Our target was the D-alanyl carrier protein from Clostridia: MREQIFDILEKICEDDIVRSNPDIDLFESDLMDSLGFAELLADIEDDLGILVAPSEVDRSTFNTPNRIVAYLETRSAS

We started from this 81-residue minibinder: KMKLFNAMIEIVEHMQDMVKGLNIPARGEILKLLEELKQKIEAAKKKGDKAEAEKSLRDFAKKFEAFEPNPALKNVAQYIA

Let's get to know the site. Along one helical stretch, the target offered a nonpolar patch of Leu35, Phe37, Ala38, Leu41 and Ala42, bordered by Ser34 and the acidic Glu39, Glu45 and Asp46. Its Pro54, Ser55, Val57 and Arg59 lay nearby. The binder set helix 1 across the patch, helix 3 against target Leu35, and helix 4 by target Phe37 and Arg59.

Every structure and outcome here was computed, and none was measured. All substitutions were in the binder, each made on the best design so far.

## Variant 1: Ile11→Leu + Gln78→Lys

Ile11, in helix 1, rested against target Phe37, Ala38 and Pro54, while Gln78, in helix 4, hydrogen-bonded to target Arg59. With leucine and lysine in their places, the variant ranked worse and was dropped. It had no reliable pose, so we cannot read a cause from its contacts or blame either substitution alone.

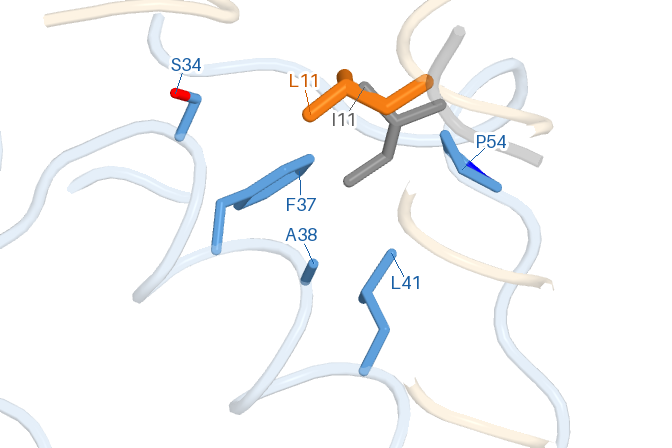
Ile11→Leu near target Phe37, Ala38 and Pro54, with the old side chain gray, the new one orange and target residues blue. In every panel, a dashed line is a polar contact in that particular model; the text counts only contacts that most of the models share.

## Variant 2: Lys1→Ser + Lys3→Ala

Both of these N-terminal lysines formed salt bridges with target Asp46, and Lys3 also lay against target Ala42 and Glu45. Shortening them improved predicted binding greatly, and both substitutions were carried forward.

Ser1 hydrogen-bonded to target Asp46, while Ala3 and now Leu4 touched target Ala42. Why might losing salt bridges help? Exposed ones often contribute little, and shorter side chains may have let the helix settle more comfortably. The credit belongs to the pair.

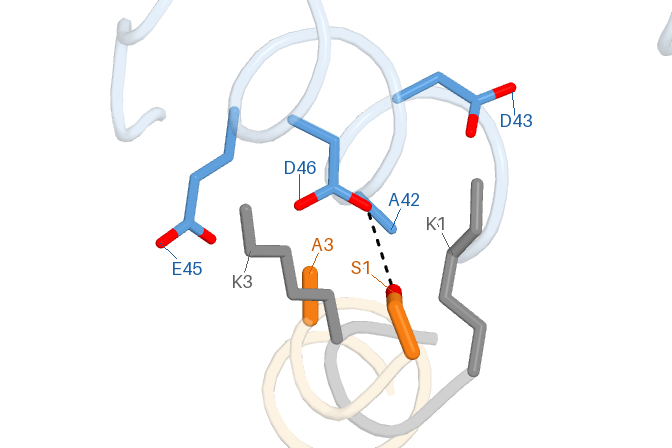
Lys1→Ser + Lys3→Ala beside target Ala42, Glu45 and Asp46.

## Variant 3: Glu54→Lys

In helix 3, the binder's Glu54 touched target Leu35 and sat near the like charge of target Glu39. Reversing its charge left predicted binding essentially unchanged, so glutamate stayed. The lysine kept the leucine contact and did form a salt bridge with target Glu39, but water may have screened that attraction.

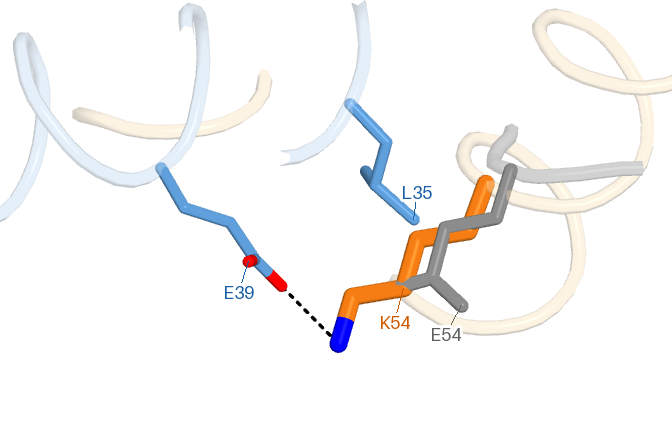
Glu54→Lys with target Leu35 and Glu39.

## Variant 4: Leu57→Ile

The binder's Leu57, also in helix 3, lay against target Ser34 and Leu35. Its isomer ranked about the same and was not kept. Ile57 reached only target Leu35, while binder Ala81 gained a backbone hydrogen bond to target Ser34. Apparently either shape covered the leucine adequately.

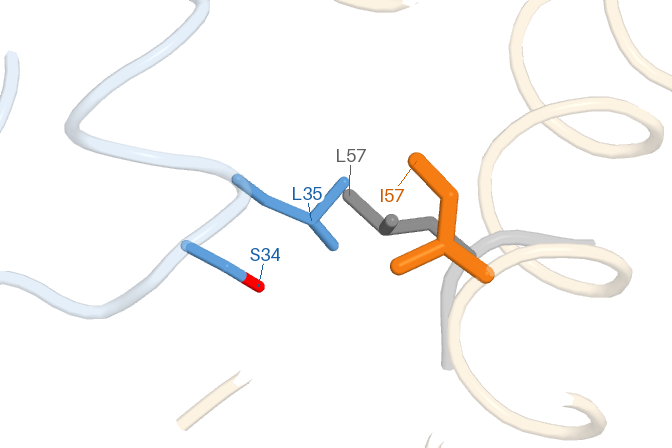
Leu57→Ile next to target Ser34 and Leu35.

## Variant 5: Ile11→Leu + Glu54→Leu

Here leucine replaced both Ile11, over target Phe37, Ala38 and Pro54, and the binder's Glu54, beside target Leu35. The predicted effect was strongly negative, and the binder could not be placed with confidence. Ile11→Leu had now appeared in two weaker variants, which suggests that isoleucine's shape mattered, although it was never changed alone.

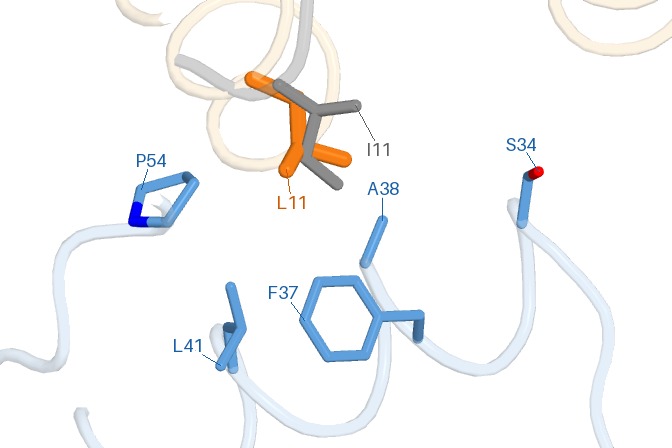
Ile11→Leu among target Phe37, Ala38, Leu41 and Pro54.

## Variant 6: Glu54→Leu + Tyr79→Asn

The same substitution beside target Leu35 came with one at Tyr79, which touched target Phe37 and hydrogen-bonded to the backbone of target Val57. This variant ranked far worse, with no dependable bound structure. Losing an aromatic ring against the phenylalanine is a plausible cause, but Glu54→Leu remained a suspect too.

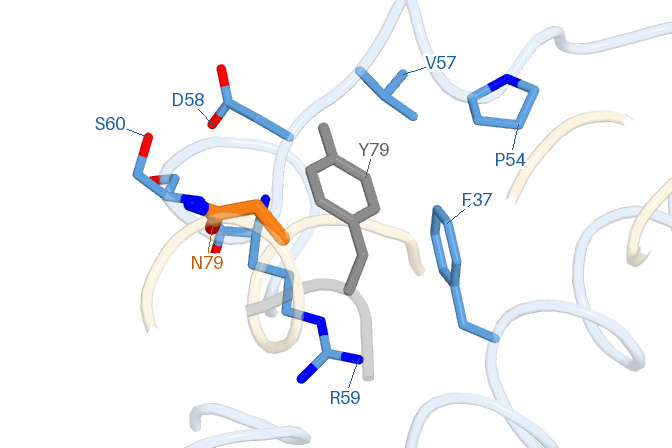
Tyr79→Asn, overlaid on the earlier design's pose, near target Phe37, Val57 and Arg59.

## Variant 7: Leu4→Arg

Leu4 sat against target Ala38, Glu39 and Ala42, so arginine brought a positive charge near an acid. The variant was predicted to bind far worse, and its placement was uncertain. This time a single substitution was responsible. Probably the two target alanines needed a nonpolar partner more than the glutamate needed a countercharge.

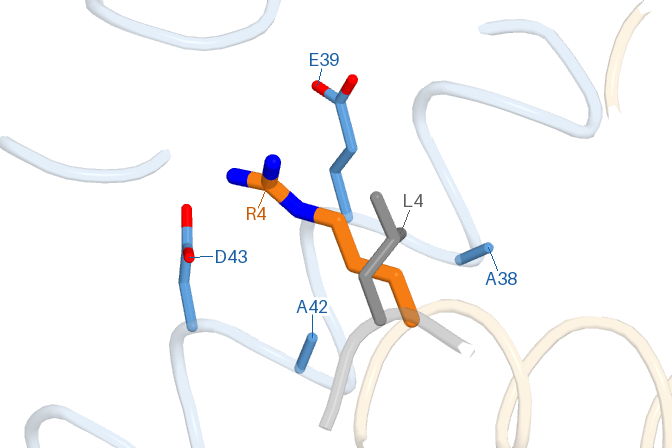
Leu4→Arg facing target Ala38, Glu39 and Ala42.

## Variant 8: Ala7→Ile

One helical turn along, Ala7 touched only target Ala38. Enlarging it to isoleucine made no real difference to the ranking, and alanine remained. Ile7 additionally reached target Leu41 and Ala42, while binder Leu57 lost touch with target Ser34. There seemed to be room here, but no net reward for filling it.

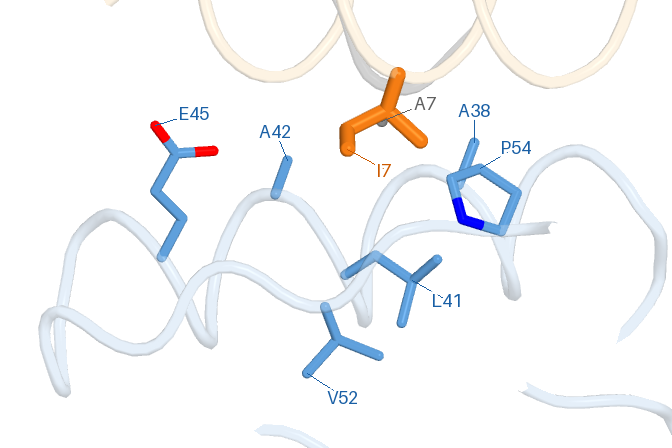
Ala7→Ile with target Ala38, Leu41 and Ala42.

## Variant 9: Glu10→Ala

Glu10, in helix 1, leaned on target Pro54. Trimmed to alanine, the design was predicted to bind better and became the best design so far. Ala10 touched the same proline, so the contacts don't explain the gain. Perhaps it helped to remove a negative charge beside a nonpolar ring on an acidic target.

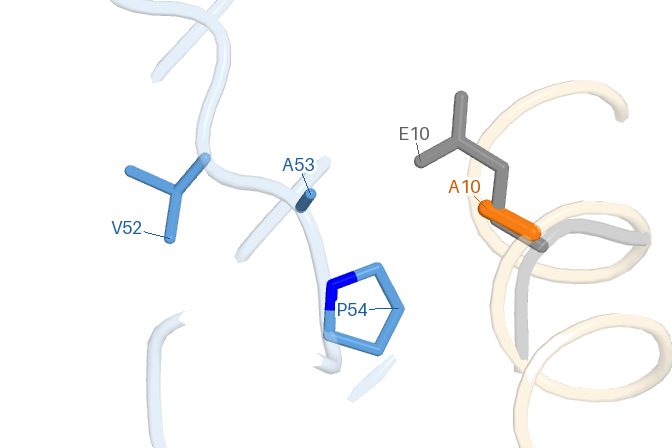
Glu10→Ala beside target Val52, Ala53 and Pro54.

## Variant 10: Ala3→Met + His14→Ile

Ala3 met target Ala42, and farther along helix 1, His14 met target Pro54 and Ser55. Making both more hydrophobic sharply reduced predicted binding, and no trustworthy pose emerged. Methionine may have crowded the start of the helix, or isoleucine may have been a poor stand-in for the flat, polar histidine.

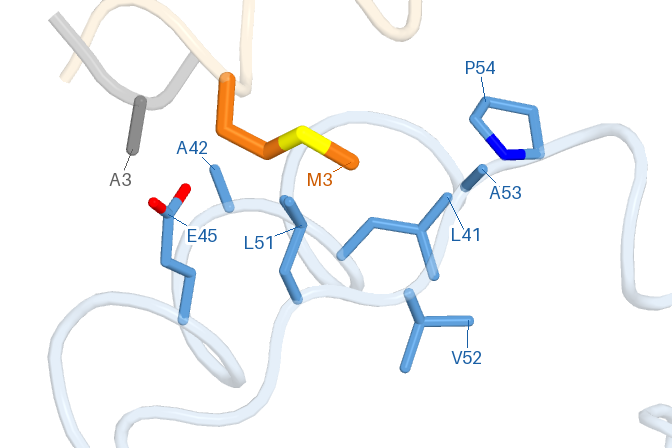
Ala3→Met near target Leu41, Ala42 and Glu45.

## Variant 11: Gln78→Lys + Tyr79→Trp

Back in helix 4, the side chains of Gln78 and Tyr79 hydrogen-bonded to the target backbone at Arg59 and Val57, respectively, and the tyrosine touched target Phe37. The double substitution ranked worse.

Trp79 lay against target Phe37 and Pro54, and Lys78 kept a bond to target Arg59 through its own backbone. However, both side-chain hydrogen bonds disappeared, as did one from binder Ala81 to that arginine. Those losses may have outweighed the larger ring.

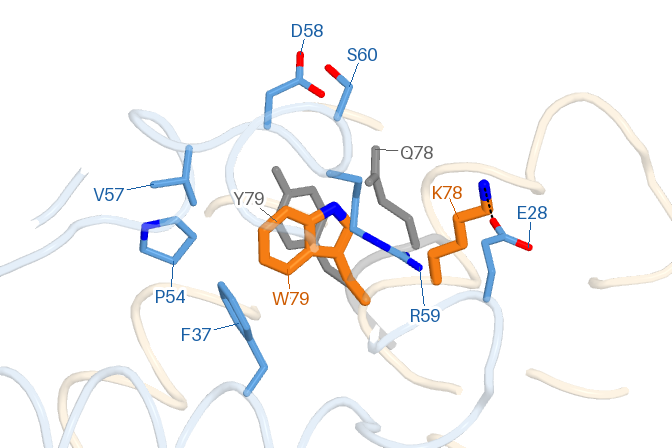
Gln78→Lys + Tyr79→Trp with target Phe37, Pro54, Val57 and Arg59.

## Variant 12: Ser1→Lys + Ile11→Lys

Ser1, hydrogen-bonded to target Asp46, reverted to lysine, and another lysine replaced Ile11 on target Phe37, Ala38 and Pro54. Predicted binding fell steeply, leaving no convincing pose. Since the starting design had accommodated Lys1, the likelier culprit was a charge pushed into the nonpolar surroundings of position 11.

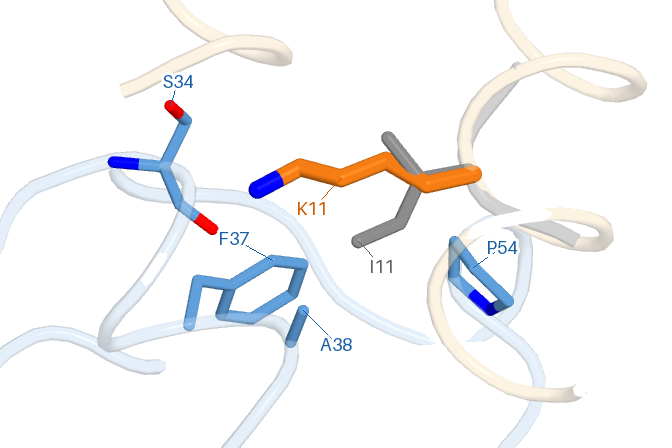
Ile11→Lys, overlaid on the earlier design's pose, near target Phe37, Ala38 and Pro54.

## Variant 13: Ala81→His

The binder's C-terminal residue, Ala81, made a backbone hydrogen bond to target Arg59. The predicted effect of histidine was neutral, and the best design so far stood. His81 kept that bond and added another to the backbone of target Ser34. Both used its main chain, which may be why the side chain mattered little.

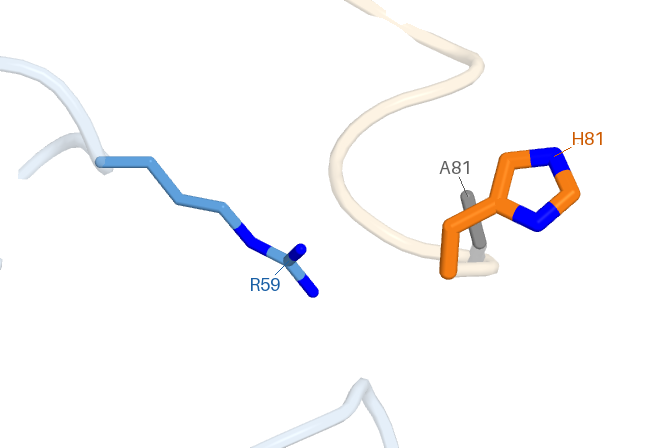
Ala81→His next to target Arg59.

## Variant 14: Leu4→His

We came back to Leu4, on target Ala38, Glu39 and Ala42. With histidine there, the design was predicted to bind worse. His4 touched only the glutamate, and binder Ile80 lost its hydrogen bond to target Ser34. As with arginine, a more polar residue seemed ill suited to covering the two alanines.

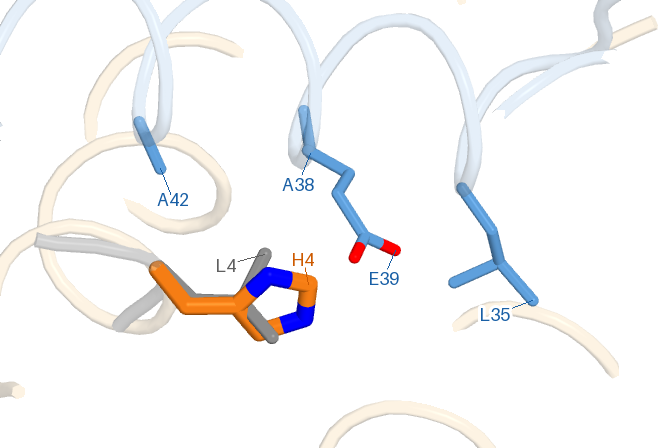
Leu4→His among target Leu35, Ala38, Glu39 and Ala42.

## Variant 15: Ile80→Val

Ile80, in helix 4, hydrogen-bonded to target Ser34 through its backbone. Valine, one carbon smaller, ranked about level and was not adopted. The bond survived, as we might expect when a similar side chain is placed on a main-chain contact.

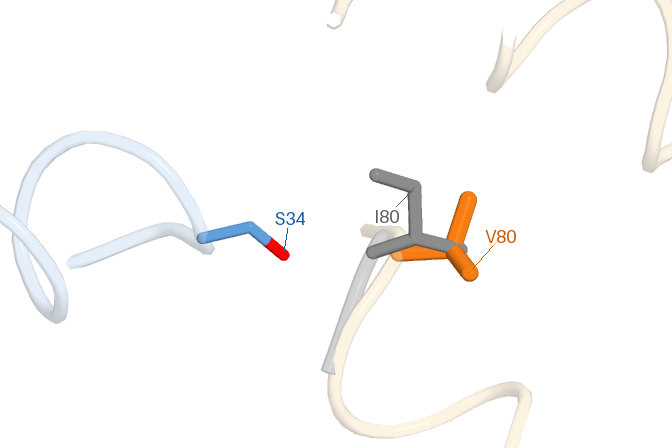
Ile80→Val beside target Ser34.

## Variant 16: Ala7→Tyr + Ile80→Asn

Now Ala7, on target Ala38, became aromatic, and Ile80, bonded to target Ser34, became polar. Together they had a large negative predicted effect.

Tyr7 spread over target Ala38, Leu41 and Ala42 and hydrogen-bonded to target Glu45. But look at its neighbours: Ser1 lost target Asp46, and Ala3 and Leu4 lost target Ala42. Asn80 made no lasting contact. The tyrosine may have levered the start of helix 1 away, though either substitution could have done the damage.

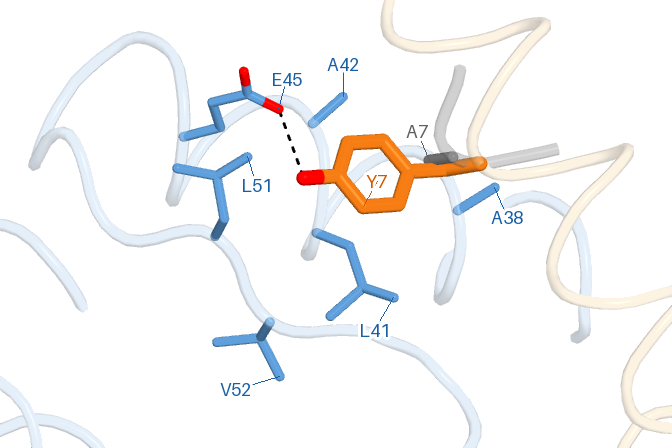
Ala7→Tyr with target Ala38, Leu41, Ala42 and Glu45.

## Variant 17: Ala3→Val + Leu4→Phe

Ala3 and Leu4 shared target Ala42, with the leucine also on target Ala38 and Glu39. When both grew, the variant ranked far worse. Val3 gained target Leu41 and Glu45, but Phe4 missed target Ala42. Ser1 also lost its hydrogen bond, and Ile11 came off target Ala38 and Pro54. Bulk at one end had probably shifted the helix.

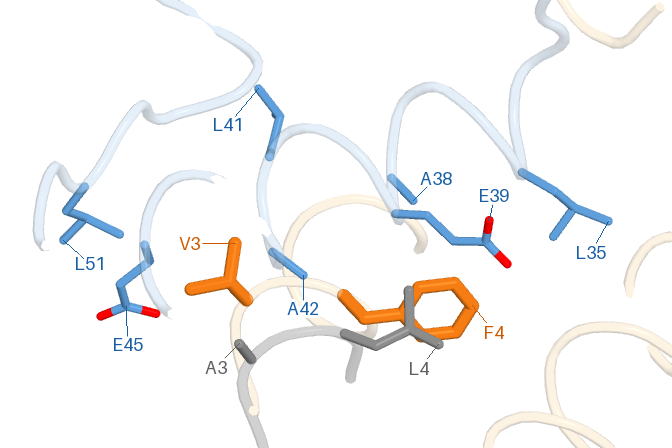
Ala3→Val + Leu4→Phe facing target Ala38, Glu39, Leu41, Ala42 and Glu45.

## Variant 18: Ala3→Tyr + Tyr79→Lys

This pair added a ring at Ala3, against target Ala42, and removed one at Tyr79, by target Phe37 and Val57. Predicted binding was greatly reduced, and the pose was too uncertain to interpret. Crowding at position 3 and a lost aromatic contact at 79 would each fit the earlier variants.

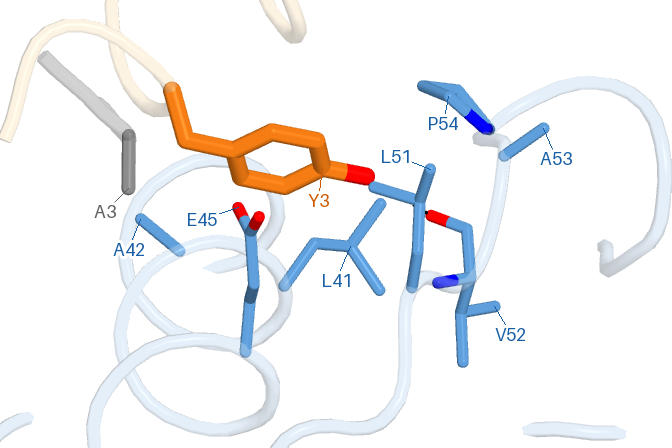
Ala3→Tyr near target Leu41, Ala42 and Glu45.

## Variant 19: Leu57→His + Ala81→His

The binder's Leu57 rested on target Leu35, and Ala81 bonded through its backbone to target Arg59. With histidine at both positions, the design was predicted to bind far better, and both were kept.

His57 still touched target Leu35 and added a hydrogen bond to target Ser34, whose backbone also bonded to that of His81. Binder Gln78 and Tyr79 gave up their bonds to the target backbone, so those were evidently dispensable here, and the tyrosine now leaned on target Arg59. Because Ala81→His alone had been neutral, the gain probably came from His57, by itself or in cooperation with His81.

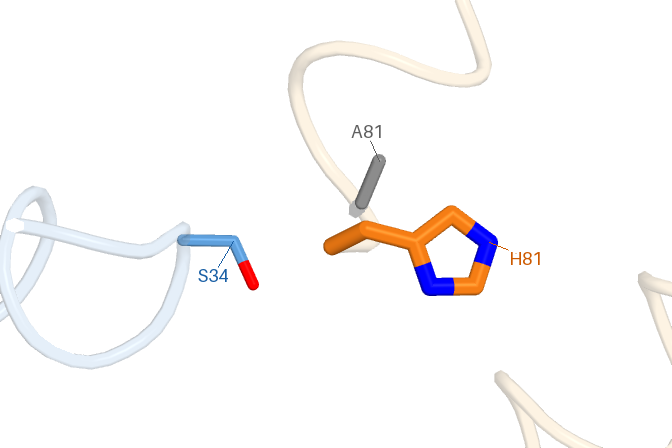
Ala81→His with target Ser34.

## The overall best design

Variant 19 was the best overall and ranked far better than the start. It carried Lys1→Ser + Lys3→Ala + Glu10→Ala + Leu57→His + Ala81→His.

Here is its sequence: SMALFNAMIAIVEHMQDMVKGLNIPARGEILKLLEELKQKIEAAKKKGDKAEAEKSHRDFAKKFEAFEPNPALKNVAQYIH

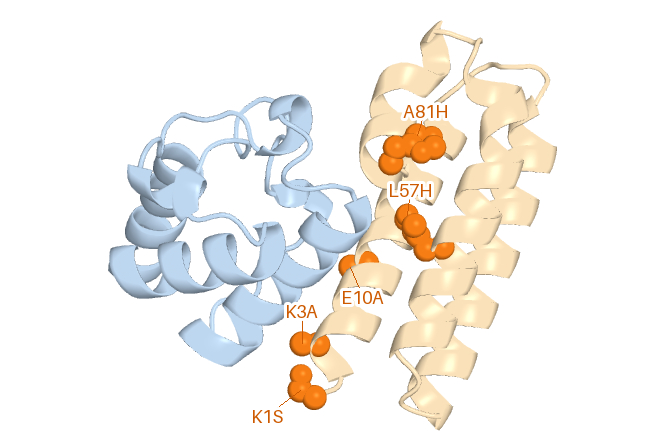
The whole final complex, with the target pale blue, the binder pale orange and side chains that differ from the start as orange spheres.

So what does this target want from a binder? The predictions favored a nonpolar core, with Leu4 on target Ala38 and Glu39, Ile11 among target Phe37, Ala38, Leu41 and Pro54, and Tyr79 against target Phe37. The evidence was cleanest for Leu4, since the other two, like His14 on target Pro54 and Ser55, changed only in pairs.

Around that core, they favored small residues: serine at binder position 1 and alanine at 3 and 10, with alanine or isoleucine at 7. At target Ser34, they favored hydrogen bonds from a histidine at binder position 57 and from the backbone at 80 and 81.

Salt bridges to the target's acidic rim brought no evident predicted benefit. The things to avoid, on these predictions, were polar or charged replacements in the core and extra bulk near the start of helix 1, where a large side chain could gain contacts while its neighbours lost theirs.